Student: The target is a cytosine deaminase from Euryarchaeota: MDIFMRAAINEALEGLSEGGVPIGAVLVEGGRIIGRGRNRRVQDRDQLLHAEMDCLRHARLTGGYHNTILYSTLMPCYLCAGAMVQFGIKKVVVGEARSAPAALEFMQSHGIEVVDLDLPECKEMMQRYTSENKELWEHFLSELNPDLLQPDNSISLRHDLRPGDVGYITYLHGILYPPQHGWDHTFDSYVAIPLAEFAKRSRPNERIWIVESDGRIGGSVAIVEFSREEAQLRWLLLHPDLRGRGIGRDTPRSSSGRLTAFLRQPGSINRWASRRRKM
The starting minibinder is: MKPFFSEEFFEKLRKISGPAGGIAFIFYRLMGPSKSEEELREFFEEMRKAKTAEEIIKVVDKYL

Predicted complex (target, then binder):
Amino acid sequence: MDIFMRAAINEALEGLSEGGVPIGAVLVEGGRIIGRGRNRRVQDRDQLLHAEMDCLRHARLTGGYHNTILYSTLMPCYLCAGAMVQFGIKKVVVGEARSAPAALEFMQSHGIEVVDLDLPECKEMMQRYTSENKELWEHFLSELNPDLLQPDNSISLRHDLRPGDVGYITYLHGILYPPQHGWDHTFDSYVAIPLAEFAKRSRPNERIWIVESDGRIGGSVAIVEFSREEAQLRWLLLHPDLRGRGIGRDTPRSSSGRLTAFLRQPGSINRWASRRRKM
Amino acid sequence: MKPFFSEEFFEKLRKISGPAGGIAFIFYRLMGPSKSEEELREFFEEMRKAKTAEEIIKVVDKYL
């Protein structure tokens, strides 16, 4: 285990022994711990003293925050994420991200590298606390903006095609897939032609779902009939901005990374790439 | 309060092969937080059995 994450866990355990919420953090500069903190909401009766904030207020900086790494046993909430963005912390390493609403997408959208270690010890520590203190924990959550406790209401699914959709879905495929594979503009044609045919025919045993975020297309997925006995998955796309809402570009060993690795490219794209191997 | 994949449902998702698996993943990611665990177990089992495009669409429509 990373020695800095171990130190953050030790802060969390000390907080637990004090009767507090077991969340701990350390700030690292140049391979040294320069600040430590733990959640003090219970101990100090201060709802602003999250582990990260407690850590930052005790830090002994030598050159500002931009060369520091924050380690936390739990993914930062919006309050703490705001501090990290404000001060220019570039990297955050977390023990787990399951126990409370978190600001992963917010941090990533501001250029913060977030690494989720998905550690059983961190998850179990919080699970024990929240189950043993269920009423108190639910009270703490009830003080949050209710929108943080529900599915993201700005994301919706539709399955009606509208003017502009075919072009925009083609555009998104063309900018999101080729840079990672060295493909050229002919990939656009590979996507556009079958998609336009699909849109024109409107078959009852086929469907496209459009993922919208804030009124903009952020993804698509379709089922088409390969044969009467087989379906084919087509036009699978999720914009990176939407991937950060619960799925990151993760290491293979994290829960989020395992979900991303599960979803491979559709077979139709792989067959196209094979035929175009000389390009 | 459950916006996150559980190990149970992640393992069930792995058992859904082919295009049904891809659809199940997307809909679990987007709709899962709004569903009970029992609804999700039923959804994953029905998606595991779905083979044709019509079958997949019918399952999605049932739970959407």
């Amino acid at each position: 285990m990373d020695i800095f994450m171990r130190a953050a866990i030790n802060e969390a355990l000390e907080g637990l022994s004090e009767g507090g919420v077991p969340i701990g953090a350390v700030l690292v500069e140049g391979g040294r711990i320069i600040g430590r903190g733990r959640n003090r909401r219970v101990q100090d009766r201060d709802q602003l003293l999250h582990a990260e904030m407690d850590c930052l207020r005790h830090a002994r900086l030598t050159g500002g925050y931009h060369n520091t790494i924050l380690y936390s046993t739990l993914m930062p909430c919006y309050l703490c994420a705001g501090a990290m963005v404000q001060f220019g912390i570039k990297k955050v390493v977390v023990g787990e991200a399951r126990s409370a609403p978190a600001a992963l997408e917010f941090m990533q959208s501001h250029g913060i590298e977030v690494v989720d270690l998905d550690l059983p010890e961190c998850k179990e520590m919080m699970q024990r606390y929240t189950s043993e203190n269920k009423e108190l924990w639910e009270h703490f959550l009830s003080e949050l903006n209710p929108d943080l406790l529900q599915p993201d209401n700005s994301i919706s699914l539709r399955h009606d095609l509208r003017p502009g959709d075919v072009g925009y879905i083609t555009y998104l495929h063309g900018i999101l897939y080729p840079p990672q594979h060295g493909w050229d503009h002919t990939f656009d044609s590979y996507v556009a032609i079958p998609l336009a045919e699909f849109a024109k025919r409107s078959r009852p045993n086929e469907r496209i779902w459009i993922v919208e975020s804030d009124g903009r297309i952020g993804g698509s997925v379709a089922i088409v009939e390969f044969s009467r006995e087989e379906a084919q998955l087509r036009w699978l796309l999720l914009h990176p901005d939407l991937r950060g809402r619960g799925i990151g570009r993760d290491t293979p060993r994290s829960s989020s990374g395992r979900l991303t690795a599960f979803l491979r490219q559709p077979g139709s794209i792989n067959r196209w790439a094979s035929r175009r191997r000389k390009m | 309060m459950k916006p996150f994949f559980s190990e149970e449902f992640f393992e069930k998702l792995r058992k859904i092969s082919g295009p049904a698996g891809g659809i199940a993943f997307i809909f679990y990611r987007l709709m899962g937080p709004s569903k009970s665990e029992e609804e999700l177990r039923e959804f994953f089992e029905e998606m595991r059995k779905a083979k044709t495009a019509e079958e997949i669409i019918k399952v999605v429509d049932k739970y959407l």
Where do they meet?

Tutor: The binder's second and fourth helices lie against target strands bearing Leu157, Arg207, Trp209, Val221 and Ile223. Its first helix meets a target helix bearing Arg258 and Phe262. Residues numbered up to 64 here are the binder's, and higher ones the target's. All structures and binding outcomes are predicted, not measured. Each step changes the parent, the best design so far.

Student: Phe25 touches Leu259, Phe262 and Leu263, while Glu54 grazes Asn205. After Phe25→Tyr and Glu54→Met, is binding more or less avid?

Tutor: More avid, the prediction says, so this becomes the parent. Met54 rests against Pro204 and Asn205, though Tyr25 has no steady partner and Glu7 loses its salt bridge to Arg258. Methionine's packing may help, but neither change is isolated.

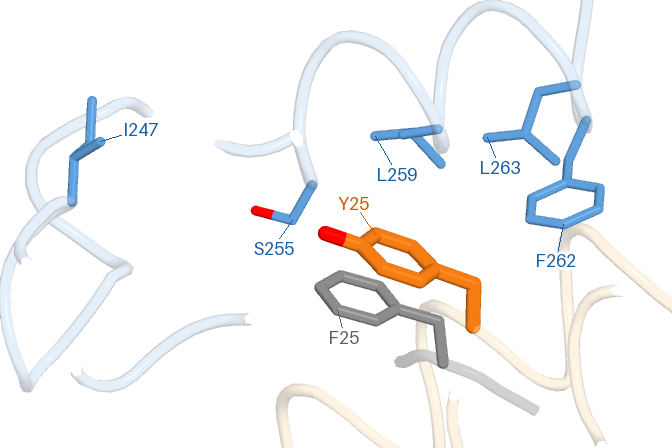
Phe25→Tyr, with the old side chain gray, the new one orange, and target residues including Leu259, Phe262 and Leu263 blue. The close-ups each come from a single predicted structure, whose polar contacts are dashed; the description keeps to bonds found in a majority of the models.

Student: Neither Leu13 nor Lys51 steadily touches the target in this parent. Does Leu13→Tyr with Lys51→Arg gain or lose affinity?

Tutor: It loses predicted affinity, so the parent stays. Neither new residue finds a partner, the binder repositions, and Ile23 leaves Val221. The cause may be indirect.

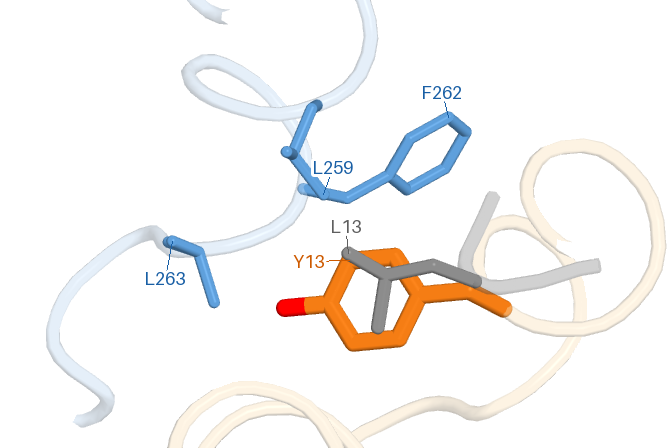
Leu13→Tyr with target Leu259, Phe262 and Leu263.

Student: Met54 meets Pro204 and Asn205, and Leu64 lies against Leu157. How do Met54→Lys and Leu64→Gln alter the interaction?

Tutor: The modelled interaction is enhanced, and both carry forward. Lys54 keeps Asn205, while Gln64 hydrogen-bonds to Leu157's backbone. The binder resettles, restoring the Glu7–Arg258 salt bridge. An amide plausibly suits that exposed backbone, though the credit cannot be divided.

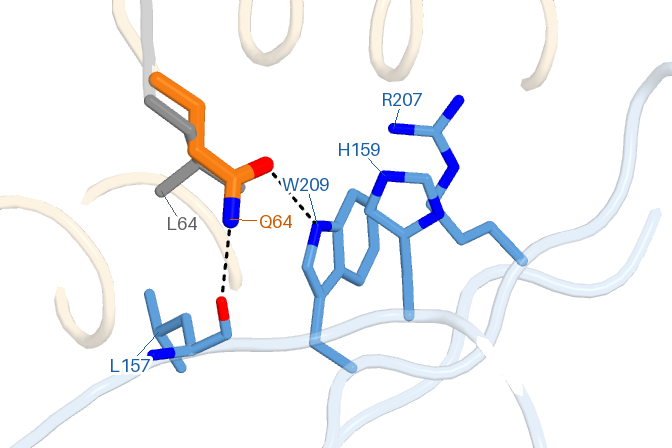
Leu64→Gln with target Leu157, His159, Arg207 and Trp209.

Student: Ile23 nestles among Trp209, Val221, Ile223 and Leu233. Arg29 touches Arg243 and Ile247 and hydrogen-bonds to the backbone of Leu242 and Arg243. Is binding more or less avid after Ile23→Val and Arg29→Met?

Tutor: Apparently neither; predicted binding is about the same, and the parent stays. Val23 retains only Trp209 and Ile223, while Met29 and Tyr25 reach Leu238. New nonpolar contact may offset the losses.

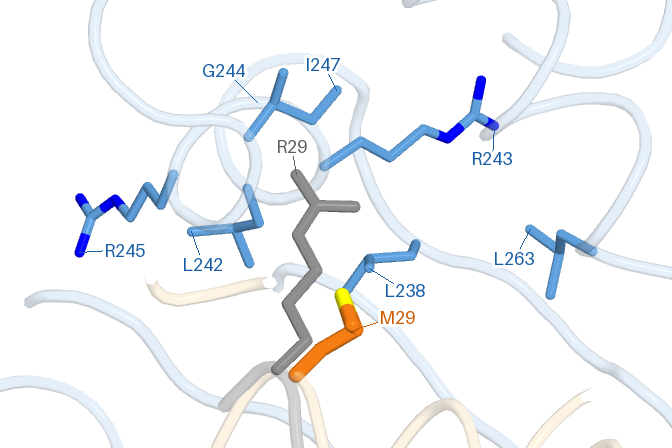
Arg29→Met with target Leu238, Leu242, Arg243 and Ile247.

Student: Met1 has no steady partner. Does Met1→Ser gain or lose affinity?

Tutor: Neither; computed affinity hardly moves, so it is not kept. Ser1 only brushes Arg98, suggesting this terminus matters little. Elsewhere, Phe5 gains Asp250 and Gln64 loses its hydrogen bond.

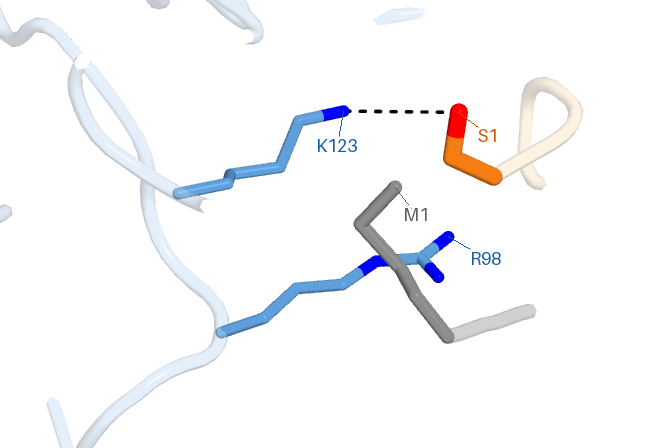
Met1→Ser with target Arg98 and Lys123, the old binder overlaid on the new pose.

Student: Arg14 leans on Phe262, and Arg29 still holds the backbone of Leu242 and Arg243. What do Arg14→Ser and Arg29→Asn do to the interaction?

Tutor: They diminish it in the model, and both are dropped. Ser14 loses contact, and Asn29 merely skims Arg243 and Ile247. The binder moves, parting Leu13 from Phe262. Shorter side chains probably cannot span these gaps, though either change could be responsible.

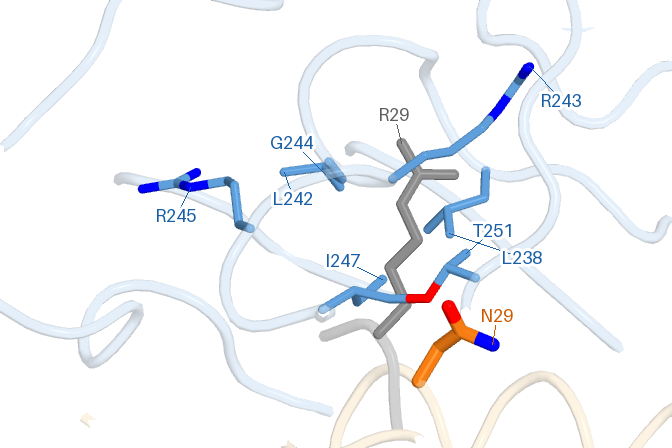
Arg29→Asn with target Leu242, Arg243 and Ile247.

Student: Leu30 touches Val211. After Leu30→Val, is binding more or less avid?

Tutor: More avid, by prediction, making this the parent. Val30 keeps Val211 and adds Ile155, Ser156 and Leu157. The binder reseats, bringing Ala53 and Ile57 onto Ile223, while Lys54 leaves Asn205. The compact side chain likely lets the helix fit the strands more snugly.

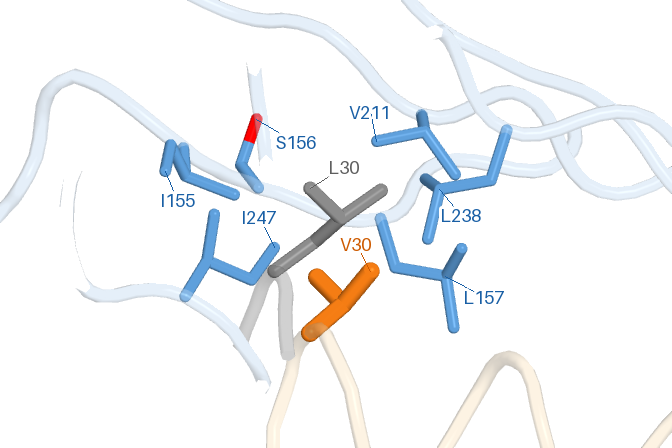
Leu30→Val with target Ile155, Ser156, Leu157 and Val211.

Student: Ile26 contacts Val221 and Leu236. Does Ile26→Val gain or lose affinity?

Tutor: Predicted affinity is essentially unchanged, so Ile26 stays. Val26 holds Val221 but not Leu236, and Ile23 slips off Ile223. The extra carbon seems dispensable.

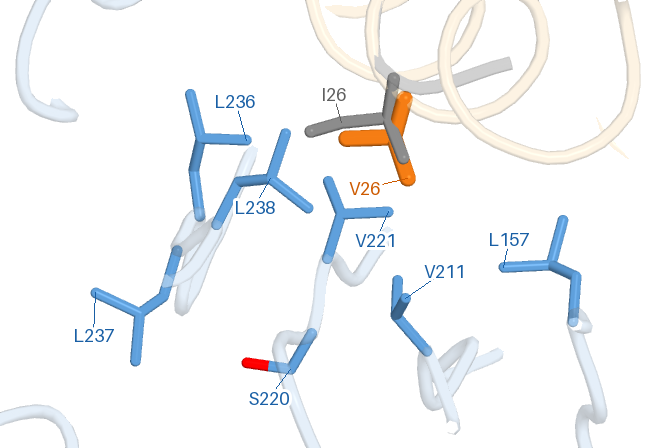
Ile26→Val with target Val221 and Leu236.

Student: Arg29 now lies along Leu238 and Arg243, hydrogen-bonding to Gly248's backbone. How does Arg29→Met alone alter the interaction?

Tutor: The computed interaction is about the same, and the parent stands. Met29 gives up the hydrogen bond, keeps Leu238 and Arg243, and adds Leu259. A long side chain that packs here seems to suffice, charged or not.

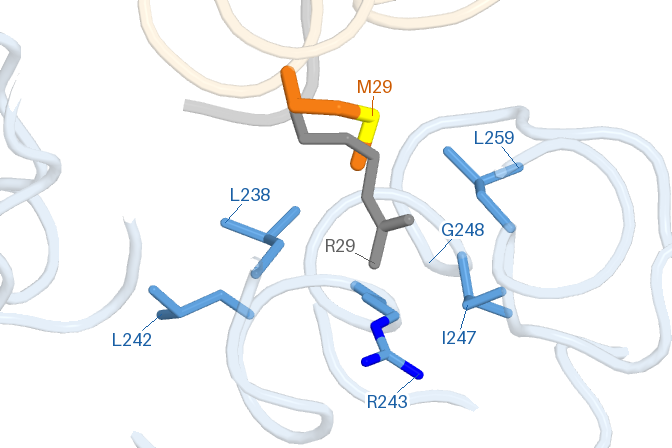
Arg29→Met with target Leu238, Arg243, Gly248 and Leu259.

Student: Pro3 grazes Arg98, and Arg29 has those same partners. Do Pro3→Glu and Arg29→Met together make binding more or less avid?

Tutor: Apparently neither, in the model, so they are set aside. The binder shifts, with Met29 against Leu238 and Arg243. Glu3 only brushes Arg249, probably too lightly for their opposite charges to matter.

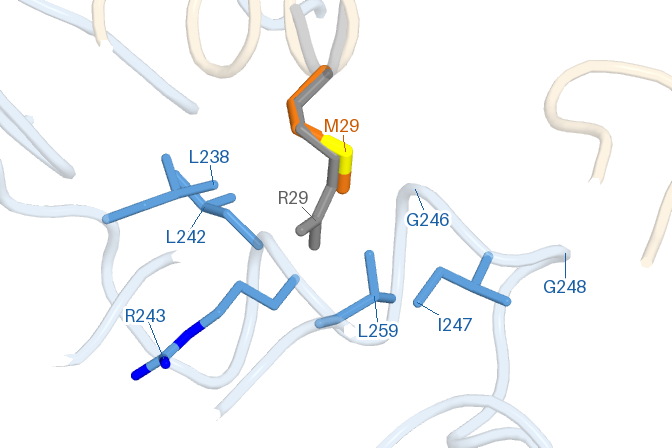
Arg29→Met with target Leu238, Arg243 and Gly248.

Student: Gln64 hydrogen-bonds to Leu157's backbone. Does Gln64→Arg gain or lose affinity?

Tutor: It is predicted to lose affinity, so glutamine remains. Arg64 also bonds to that backbone, leaving the result unexplained by contacts. Positive charge near Arg158 is one possible cost.

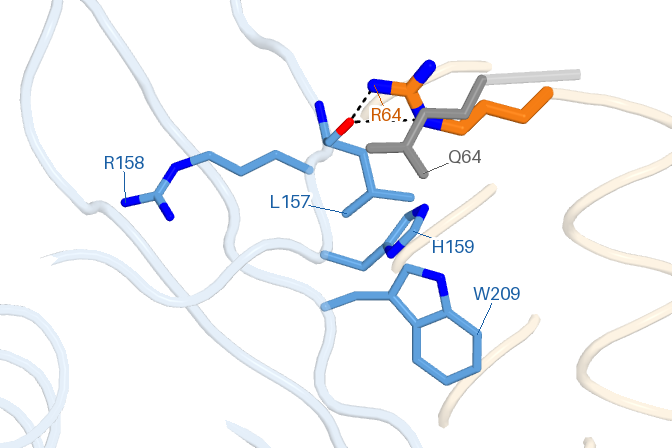
Gln64→Arg with target Leu157, Arg158, His159 and Trp209.

Student: Pro3 lightly meets Arg98, and Ile23 sits among Trp209, Val221, Ile223 and Leu233. How do Pro3→Ala and Ile23→Arg alter the interaction?

Tutor: The predicted interaction is greatly diminished, and the parent stays. Ala3 has no steady partner, and Arg23 keeps only Leu233. The binder moves, with Phe27 taking up Trp209 and Val221 while Leu13 and Arg14 leave Phe262. Charge in a hydrophobic pocket is the likely cause, though it is not isolated.

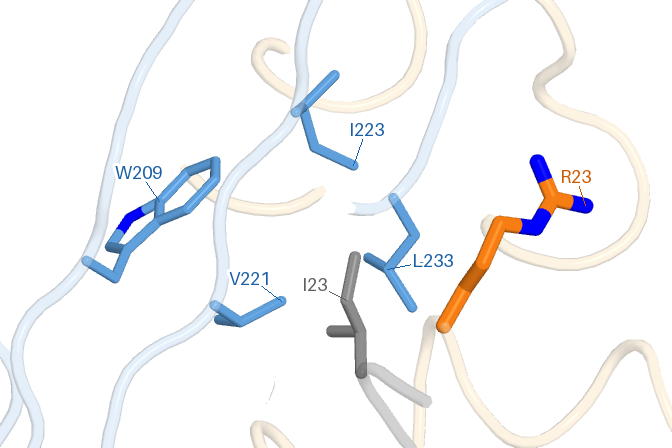
Ile23→Arg with target Trp209, Val221, Ile223 and Leu233.

Student: Ile23 fills that pocket, and Asp61 forms a salt bridge with Arg207. After Ile23→Val and Asp61→Leu, is binding more or less avid?

Tutor: Less avid, the model suggests, so neither is kept. Val23 again loses Val221 and Leu233, and Leu61 touches Arg207 without pairing charges. Val23 was tolerated earlier, which points toward the lost salt bridge, although the parent and accompanying change differed.

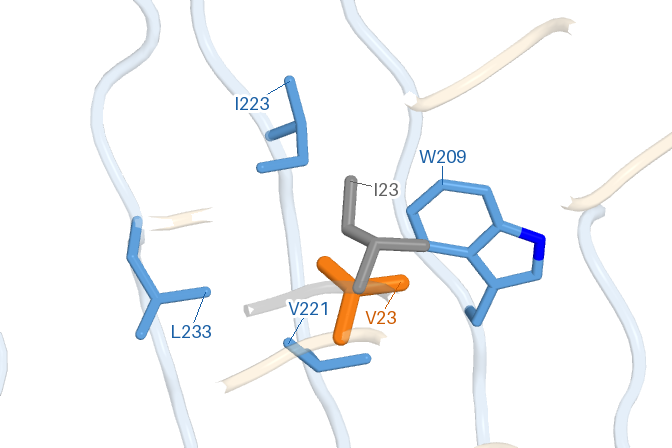
Ile23→Val with target Trp209, Val221, Ile223 and Leu233.

Student: From the same pocket and salt bridge, does Ile23→Phe with Asp61→Glu gain or lose affinity?

Tutor: It loses predicted affinity and is dropped. Glu61 preserves the bridge, but Phe23 keeps only Trp209 and Val221, and Ile57 leaves Trp209. The ring may fit poorly, or the longer acid may displace its helix.

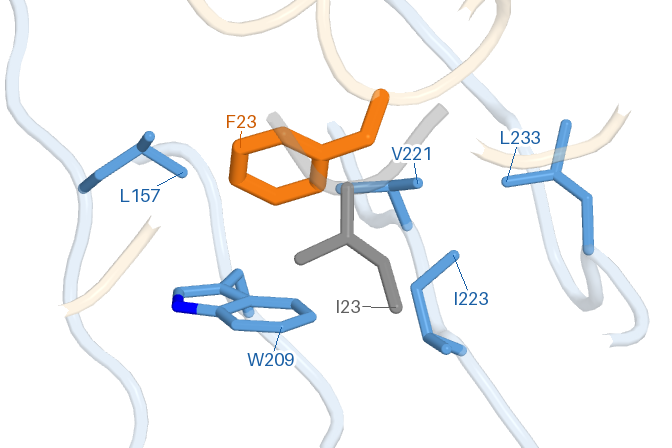
Ile23→Phe with target Trp209, Val221, Ile223 and Leu233.

Student: Which design is best overall?

Tutor: The one combining Phe25→Tyr, Leu30→Val, Glu54→Lys and Leu64→Gln, predicted to bind far better than the start, with a confidently modelled interface: MKPFFSEEFFEKLRKISGPAGGIAYIFYRVMGPSKSEEELREFFEEMRKAKTAKEIIKVVDKYQ

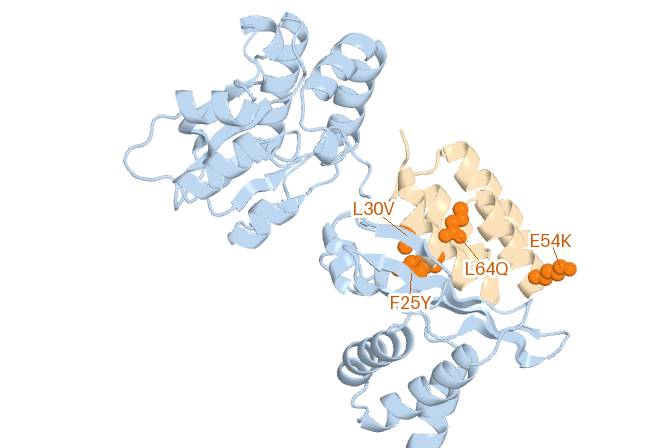
The final complex, with the target pale blue, the binder pale orange, and side chains differing from the start as orange spheres.

Student: What does this target want from a binder?

Tutor: The predictions favor hydrophobic side chains against its strands: isoleucine at 23 in the Trp209 pocket, isoleucine or valine at 26, and compact valine at 30, the only improvement traced to a single change. Pro19, Ile56, Ile57 and Val60 extend that surface, and Phe10, Leu13 and Arg14 meet Phe262, though none was tested alone.

Around the edge, they favor a long side chain at 29, arginine or methionine, an acid at 61 facing Arg207, and glutamine at 64 for Leu157's backbone. They disfavor arginine at 64 and, judging from paired changes, charge or an aromatic ring at 23, leucine at 61, and shortening 14 and 29 together.